User: The target is a YopX protein domain-containing protein from Flavobacteriales, possibly just one domain of it, and the binder is an antibody Fv.

Target: MTVEDLVGSYSVQGSNQEEDNSISYHGILTLSLDENNRIIAQWIIGDQLQNGTGFYKDQILVINFNYEGEDQKIYKGVAVYRCISKDQLDGFWSEKHGNTLYLGIEYCERIDRTEFLH

Starting design: VH: EVQLVQSGAEVKKPGESLKISCKGSGYRLQYAYLGWVRQMPGKGLEWMGDIYMYYSIATYSEKFKVQVTISADKSISTAYLQWSSLKASDTAMYYCARLKVLPPHHGRYVLAYWGQGTLVTVSS VL: DIVMTQTPLSLSVTPGQPASISCRSSQSLVGSDGDNYLHWYLQKPGQSPQLLIYKASNRFSGVPDRFSGSGSGTDFTLKISRVEAEDVGVYYCSQRIKIPTTFGQGTKVEIK

Co-folded model of the target and the binder:
Amino acid sequence: MTVEDLVGSYSVQGSNQEEDNSISYHGILTLSLDENNRIIAQWIIGDQLQNGTGFYKDQILVINFNYEGEDQKIYKGVAVYRCISKDQLDGFWSEKHGNTLYLGIEYCERIDRTEFLH
Amino acid sequence: EVQLVQSGAEVKKPGESLKISCKGSGYRLQYAYLGWVRQMPGKGLEWMGDIYMYYSIATYSEKFKVQVTISADKSISTAYLQWSSLKASDTAMYYCARLKVLPPHHGRYVLAYWGQGTLVTVSS
Amino acid sequence: DIVMTQTPLSLSVTPGQPASISCRSSQSLVGSDGDNYLHWYLQKPGQSPQLLIYKASNRFSGVPDRFSGSGSGTDFTLKISRVEAEDVGVYYCSQRIKIPTTFGQGTKVEIK
Repeated sequence: MTVEDLVGSYSVQGSNQEEDNSISYHGILTLSLDENNRIIAQWIIGDQLQNGTGFYKDQILVINFNYEGEDQKIYKGVAVYRCISKDQLDGFWSEKHGNTLYLGIEYCERIDRTEFLH
Repeated sequence: EVQLVQSGAEVKKPGESLKISCKGSGYRLQYAYLGWVRQMPGKGLEWMGDIYMYYSIATYSEKFKVQVTISADKSISTAYLQWSSLKASDTAMYYCARLKVLPPHHGRYVLAYWGQGTLVTVSS
Repeated sequence: DIVMTQTPLSLSVTPGQPASISCRSSQSLVGSDGDNYLHWYLQKPGQSPQLLIYKASNRFSGVPDRFSGSGSGTDFTLKISRVEAEDVGVYYCSQRIKIPTTFGQGTKVEIK
């Protein structure tokens, strides 16, 4: 599996950095490549846009993400996904402002491309 | 600008079905959560549930999950609240609201934008 | 479910004077990030609720600076520094650190 195989959009369901890993949010992750084949990521989680850049190697996708909150602070962290296949990513994340004792969790599944494009 | 426009007032009899709507507009509405809140005459606010618009995934209050169905049609930016058999005790004002994500959490929300409300009156 | 208890349930205020509303939760509203997930809404007569304060102390867009929130853990306060006629209505505190979302009983604020 190559980095090009990861391009596209994925449904996201996940949990925050808390002891309870129950699914608490949904969203969409879109992966693309820059001119040097580096990962470019965009999440839409609820109504929050989140951006990232990263790399893929040996079934591991690593993305540094950031976003601006309503308080105009920049929030940032790292998401790591195990690429089960080109269609399924199982991951975890940690944010600078989150509780370091826990990891957030994200499960991602590829979306039908025709359904996503408007 | 975020706007939520609800369907008009309803006068119904016990046992009748009803489906009320909330049409949203504004930035990224199809990727948002819309919630439903009941206010009985002279009473406070009660959260009924919410729905993630894009996948129509609903979460219900235990009190309401048997009584109502929450659904959505993202192609027309509309969420619905539906009863199969109304009771007189369903007489209330029903608000829809758009949830807003609260950083740094992805799963923390506040009811940031509200519709004008739909008055439902159920009487024999 | 997290129970939200407001005091007082009714408040009559002379225009231009301060007002203070208390909210107590049955469980801590502190998230894993250390923030307090307590929100305040105002429902003016004949209107929909509107968000005033989120995460205990942050004013929502367009909310006048005479409104302020404070508190932590289980005890929270909304203050209006100088009550105006348009501030009348019912004030609700609310939480969503846990589902289900719950609201306080409401505090009706009236002008003398």

What is the site like?

Reply: Its strands carry aromatic and aliphatic residues such as Y25, I45, Y67 and W93 alongside polar Q50 and E106, while its loops add acidic E18, D47 and E70. The antibody meets it mainly through the heavy-chain CDRs. Every structure and outcome here is computed, not measured.

Binder residues carry H: or L: for the heavy or light chain, and target residues have no prefix. Numbering is sequential along each chain. Each variant is ranked against the template, the best design so far.

User: What does H:P103M do in CDR-H3?

Reply: The modelled interface improves greatly, and this variant becomes the template. Proline rests against Y67, G69 and Y75, and methionine keeps the tyrosines. Neighboring H:P104 trades its contacts with Y67, Y75 and H97 for I45, while H:Y55 gains hydrogen bonds to the backbone of V12 and G27. Flexible methionine suits aromatic surfaces, though the benefit may also come from these rearrangements.

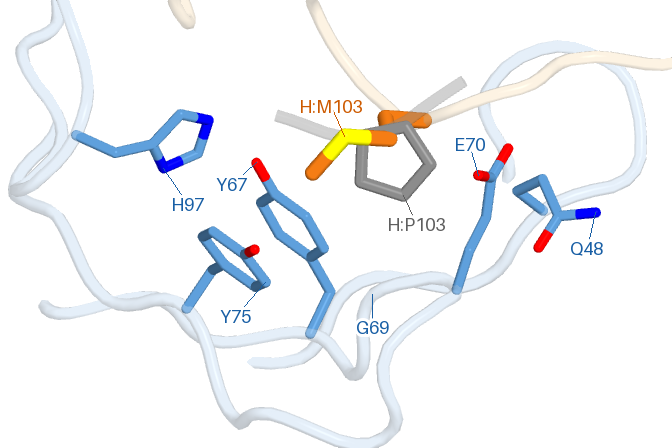
H:P103M near Y67, G69 and Y75, with the old side chain gray, the new one orange and target residues blue. Throughout, dashed lines are the polar contacts of just the one model drawn; the text follows the consensus of the predictions, so the two can differ.

User: And H:H106R, in the same loop?

Reply: It is predicted to diminish binding, so the template stays. Histidine hydrogen-bonds to Y67 and E95, and through its backbone to N16. Arginine instead lies against Y25, I45 and W93, bonds to Q50 and forms a salt bridge with E106. Those contacts look favorable, but in this setting they may not repay the loss of the histidine's bonds and those of H:Y55.

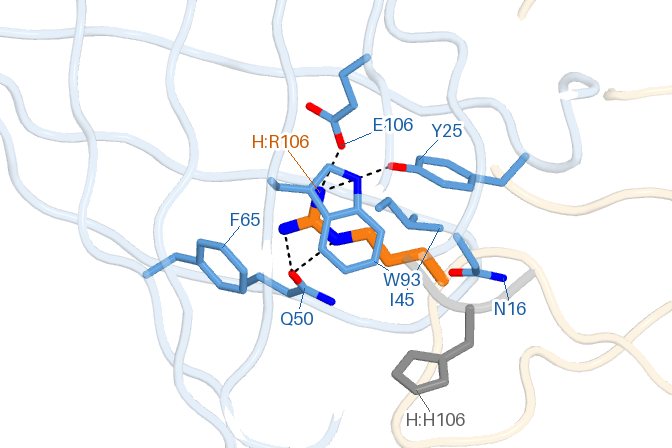
H:H106R among Y25, Q50, W93 and E106.

User: What about H:R28L in CDR-H1?

Reply: The predicted effect is neutral, and the template is unchanged. The side chain moves from L49 to D47 and L117. H:Y31 gains a backbone bond with G46 while H:Y55 loses its bonds to V12 and G27, so gains and losses may cancel.

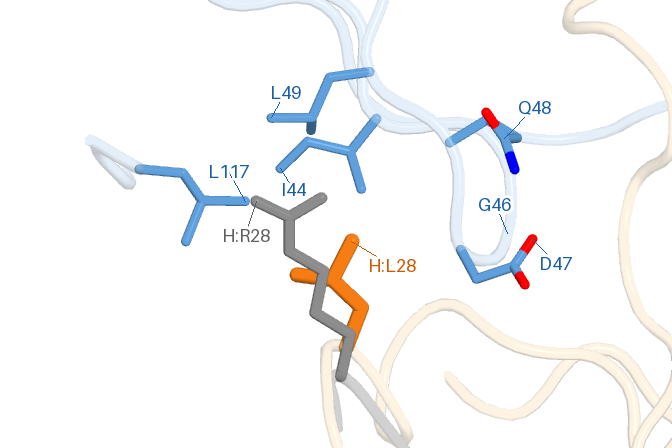
H:R28L with D47, L49 and L117.

User: What if H:R28L, H:M103P and H:H106R come together?

Reply: This variant is expected to be a stronger binder, and it becomes the template with all three edits. The pose shifts. H:L28 leaves L49 for I44, D47 and Q48, and the restored H:P103 touches Y67 and Y75 as methionine does. H:R106 gives up the bonds to Y67 and E95 but keeps the backbone bond to N16, settles against Y25, W43, I45 and W93, and engages Q50 and E106.

Neither the leucine nor the arginine helps alone in the methionine template, so the edits appear to depend on one another. Proline might shape the loop to suit arginine, but this variant cannot assign the credit.

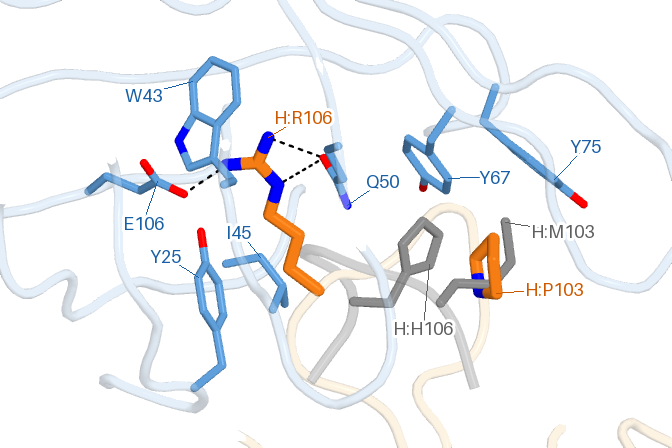
H:H106R and H:M103P with Y25, W43, Y67, Y75 and E106.

User: How does H:Y55H fare in CDR-H2?

Reply: Predicted binding is about the same, so tyrosine stays. Either ring leans on S11, which suggests this contact does not need tyrosine in particular. Elsewhere, H:H105 loses touch with E18.

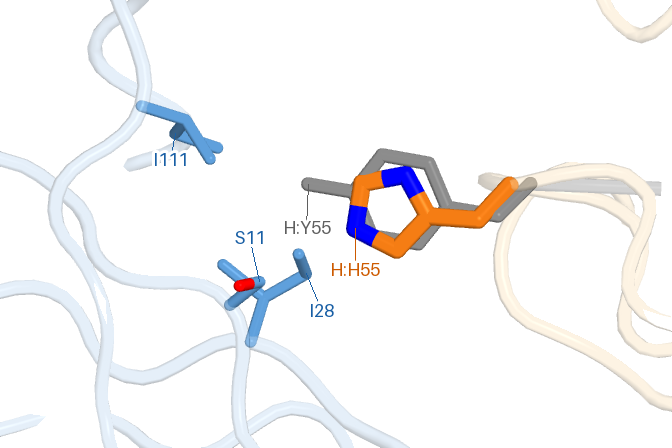
H:Y55H beside S11, I28 and I111.

User: What happens with H:R106F?

Reply: The modelled interface deteriorates sharply. Phenylalanine keeps the N16 backbone bond and contact with Y25 and I45, and also meets Q48 and Y67. It loses W43, W93, the Q50 hydrogen bond and the E106 salt bridge. A nonpolar ring probably cannot satisfy the polar part of this pocket.

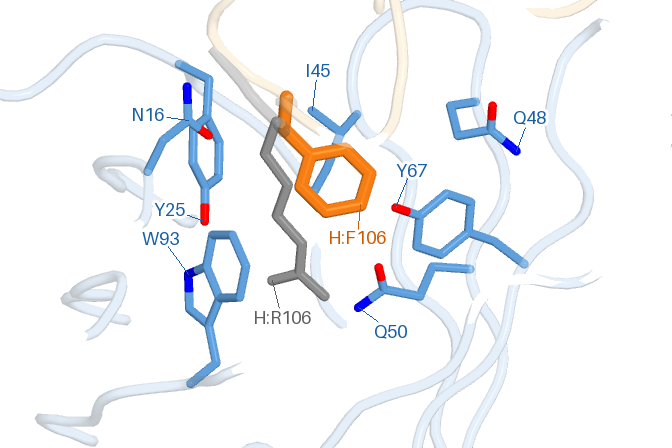
H:R106F among Y25, I45, Q50 and Y67.

User: And the larger ring of H:R106W?

Reply: By the model, this variant is far less likely to bind. Tryptophan touches Y25, I45, Q48, Q50, Y67 and W93 and hydrogen-bonds to E95. Yet arginine's bonds to Q50 and E106 are gone, and H:G107 loses its backbone bond to N16. Bulk seems a poor substitute for a well-placed charge.

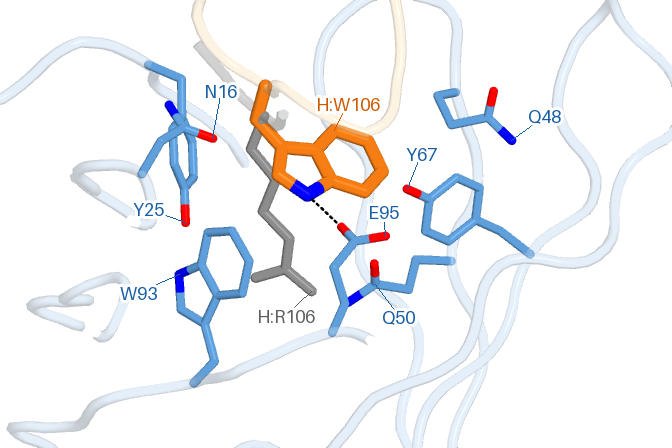
H:R106W with Y25, Y67, W93 and E95.

User: What about a small side chain, H:R106V?

Reply: The predicted effect is strongly negative, and the template keeps arginine. Valine retains only Y25 and I45. It is uncharged and apparently too short to reach the tryptophans, Q50 or E106. H:P103 also slips off Y67.

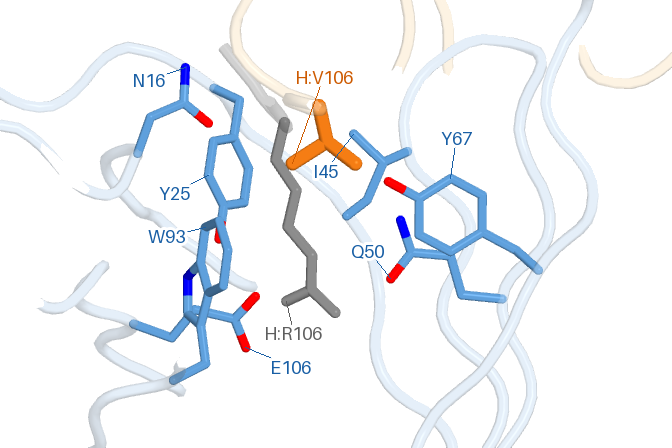
H:R106V with Y25, I45, Q50 and E106.

User: What does H:H105Q do next door?

Reply: It is predicted to boost binding and joins the template. Histidine rests against N16 and E18, whereas glutamine keeps N16 and hydrogen-bonds to the Q17 backbone. L:S32 gains hydrogen bonds to E18 and H:Y109 meets Y25, although the bonds from H:Y54 to E115 and from H:R106 to N16 disappear. A flexible amide may fit this polar target loop better than a ring.

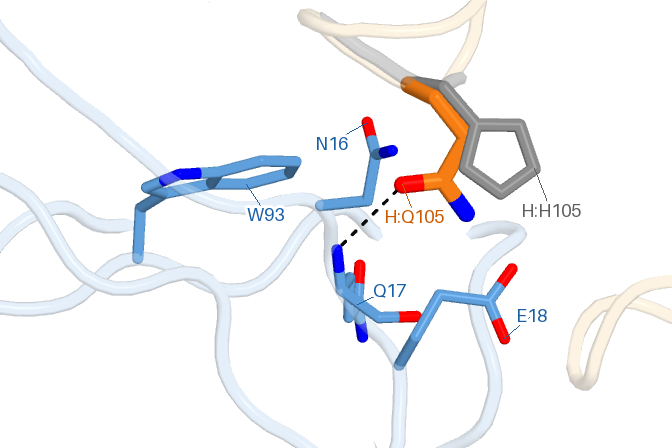
H:H105Q beside N16, Q17 and E18.

User: How about H:Y52I in CDR-H2?

Reply: This variant is expected to be a weaker binder and is set aside. Both side chains contact H26, but a flat tyrosine ring may match the histidine better than branched isoleucine does. The loss of the bonds from L:S32 to E18, and of the contact between H:Y109 and Y25, could also contribute.

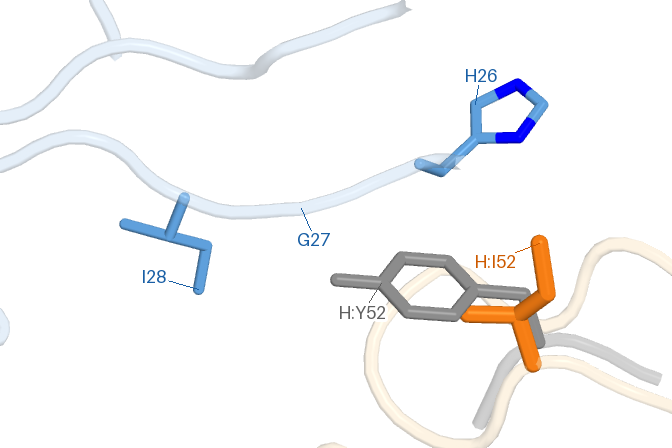
H:Y52I near H26, G27 and I28.

User: What comes of H:G107R in CDR-H3?

Reply: The modelled interface deteriorates greatly, so glycine stays. The new arginine keeps glycine's backbone bond to N16 and adds Y25, I45, W93 and a salt bridge with E106. Those are already partners of H:R106, so a second arginine may crowd the pocket and strain the loop. Consistent with that, H:P103 loses Y67, H:P104 loses E95 and H:Q105 loses N16.

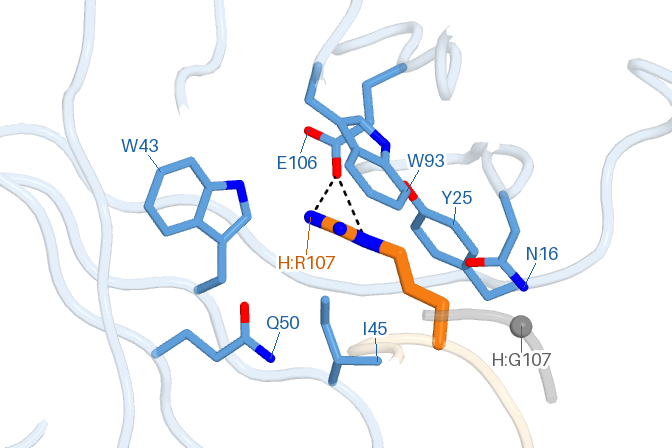
H:G107R among N16, Y25, W93 and E106.

User: And H:L28T, H:P104I and H:R106S together?

Reply: They are predicted to diminish binding severely, and none is kept. H:T28 has no steady contact where leucine touches I44 and D47. H:I104 keeps Y75 and adds a backbone bond to Y67, but loses E95 and H97. H:S106 holds Y25 and Q50 while losing W43, I45, W93 and E106. That resembles the other replacements of H:R106, though the blame cannot be divided here.

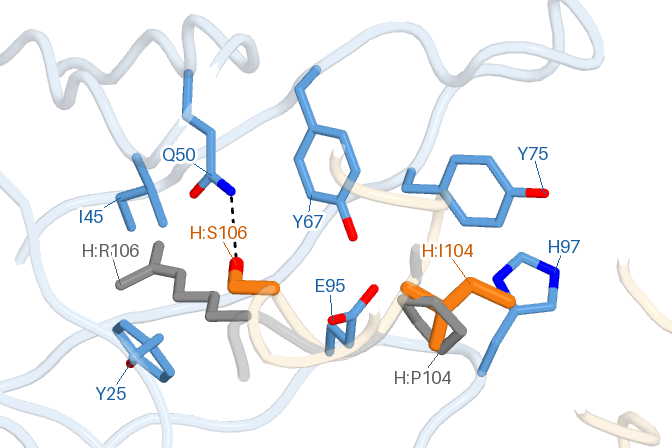
H:R106S and H:P104I with Y25, Q50, Y67 and Y75.

User: What about combining H:Y55R, H:R98N and H:Y109F?

Reply: The modelled interface holds about level, and the template stands. H:R55 hydrogen-bonds to S11 instead of leaning on it. In CDR-H3, H:N98 drops a marginal contact with D47, and H:F109 only grazes S24 and Y25 where tyrosine sits against Y25. These positions seem to contribute little, unless their effects offset each other.

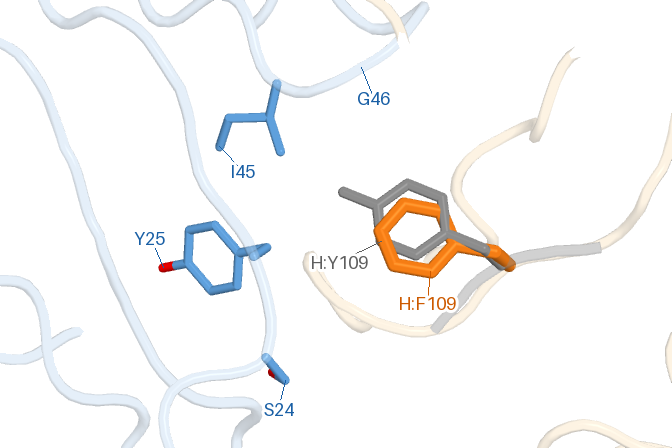
H:Y109F near S24 and Y25.

User: How does H:P103Y fare?

Reply: It makes the design much less likely to bind, by the model, so proline remains. Tyrosine keeps Y75 but leaves Y67 for G69, E70 and D71, bonding to the backbone of the latter two. Meanwhile H:K100 no longer nestles against D47 and E70. Since methionine is favored here in an earlier setting, the trouble may be the rigid ring and its departure from Y67, more than the loss of proline.

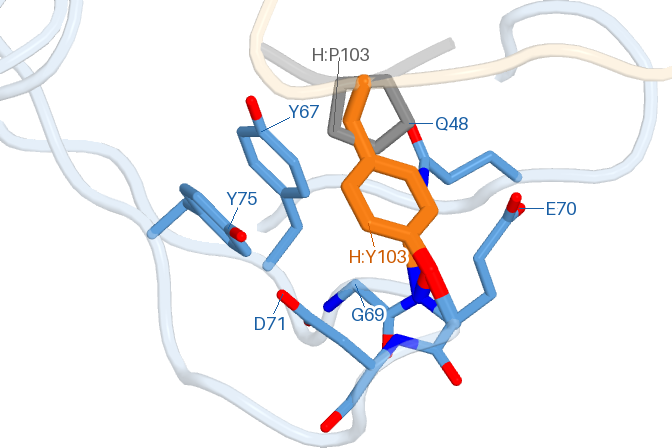
H:P103Y with Y67, E70, D71 and Y75.

User: What does H:R106H do in this template?

Reply: Its predicted effect is strongly negative, and arginine is retained. Histidine still touches Y25, I45 and W93 and bonds to Q50, adding Y67 and a backbone bond to N16. It loses W43 and the E106 salt bridge, and L:S32 loses its bonds to E18. This isolates arginine's advantage here, plausibly from reach and charge. The preference runs the other way in the H:M103 template, so the surrounding residues appear to matter.

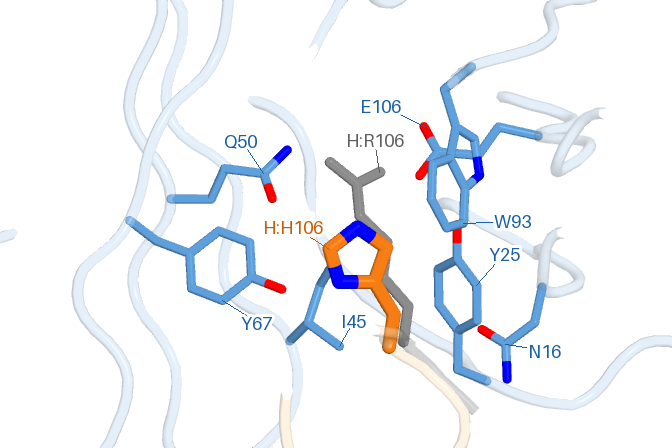
H:R106H among Y25, Q50, W93 and E106.

User: What about H:Y31F, H:Y55E and H:Y109F?

Reply: Binding is expected to stay much the same, and the template does too. H:F31 covers I28 and I44 just as tyrosine does, suggesting that the ring matters more than the hydroxyl. H:E55 and H:F109 only brush S11 and Y25, where the tyrosines make firmer contact, and H:Y33 loses a hydrogen bond to H26, with no evident net cost.

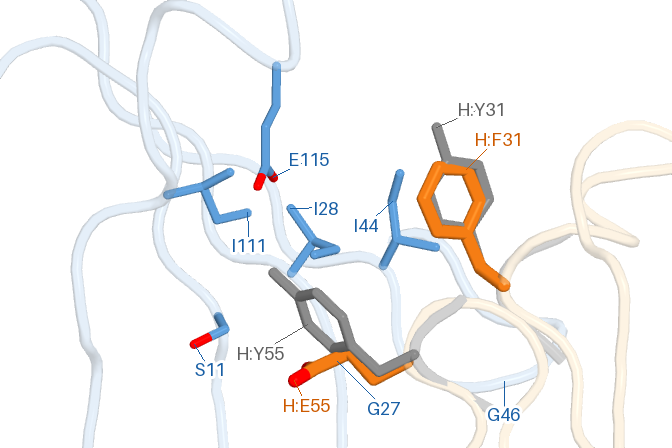
H:Y31F and H:Y55E with S11, I28 and I44.

User: And H:A32P in CDR-H1?

Reply: This variant is expected to be a far weaker binder, so alanine stays. Both residues merely skim G46, so their own contacts do not explain the result. Proline may distort the CDR-H1 backbone, which would fit H:L28 losing D47 and H:Y31 losing I28.

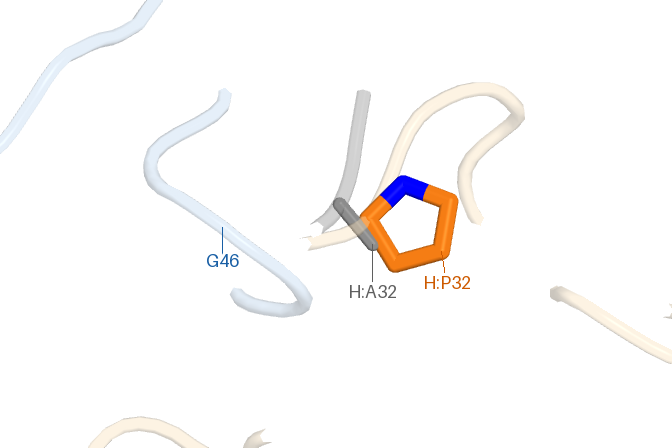
H:A32P beside G46.

User: Which design ranks highest overall?

Reply: The template carrying H:R28L, H:H105Q and H:H106R, with H:P103 as in the start. It is predicted to bind far better than the starting design, and its interface is modelled with confidence.

Its sequence: VH: EVQLVQSGAEVKKPGESLKISCKGSGYLLQYAYLGWVRQMPGKGLEWMGDIYMYYSIATYSEKFKVQVTISADKSISTAYLQWSSLKASDTAMYYCARLKVLPPQRGRYVLAYWGQGTLVTVSS VL: DIVMTQTPLSLSVTPGQPASISCRSSQSLVGSDGDNYLHWYLQKPGQSPQLLIYKASNRFSGVPDRFSGSGSGTDFTLKISRVEAEDVGVYYCSQRIKIPTTFGQGTKVEIK

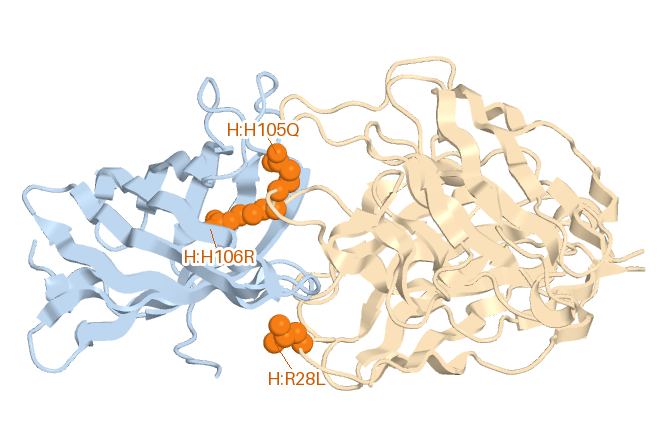
The whole final complex, with the target pale blue, the binder pale orange and side chains that differ from the start as orange spheres.

User: What does this target want from a binder?

Reply: The predictions favor an interface centered on CDR-H3. In the final setting, H:106 wants arginine, whose long side chain lies among Y25, W43, I45 and W93 and whose charged tip reaches Q50 and E106. Beside it, glutamine at H:105 and glycine at H:107 suit the target loop around N16. H:103 should cover Y67 and Y75, as proline does here and methionine does alongside H:H106. H:K100 and H:R108 pair with the acidic loops, though no variant tests them.

Around that core, the predictions favor tyrosine at H:52 against H26 and accept tyrosine or phenylalanine at H:31 over I28 and I44. H:55 is tolerant, and leucine at H:28 shows no benefit on its own. They argue against aromatic or short replacements for H:R106, a second arginine at H:107, tyrosine at H:103 and proline at H:32. Added contacts are no guarantee of a predicted gain when they disturb those the loops already make.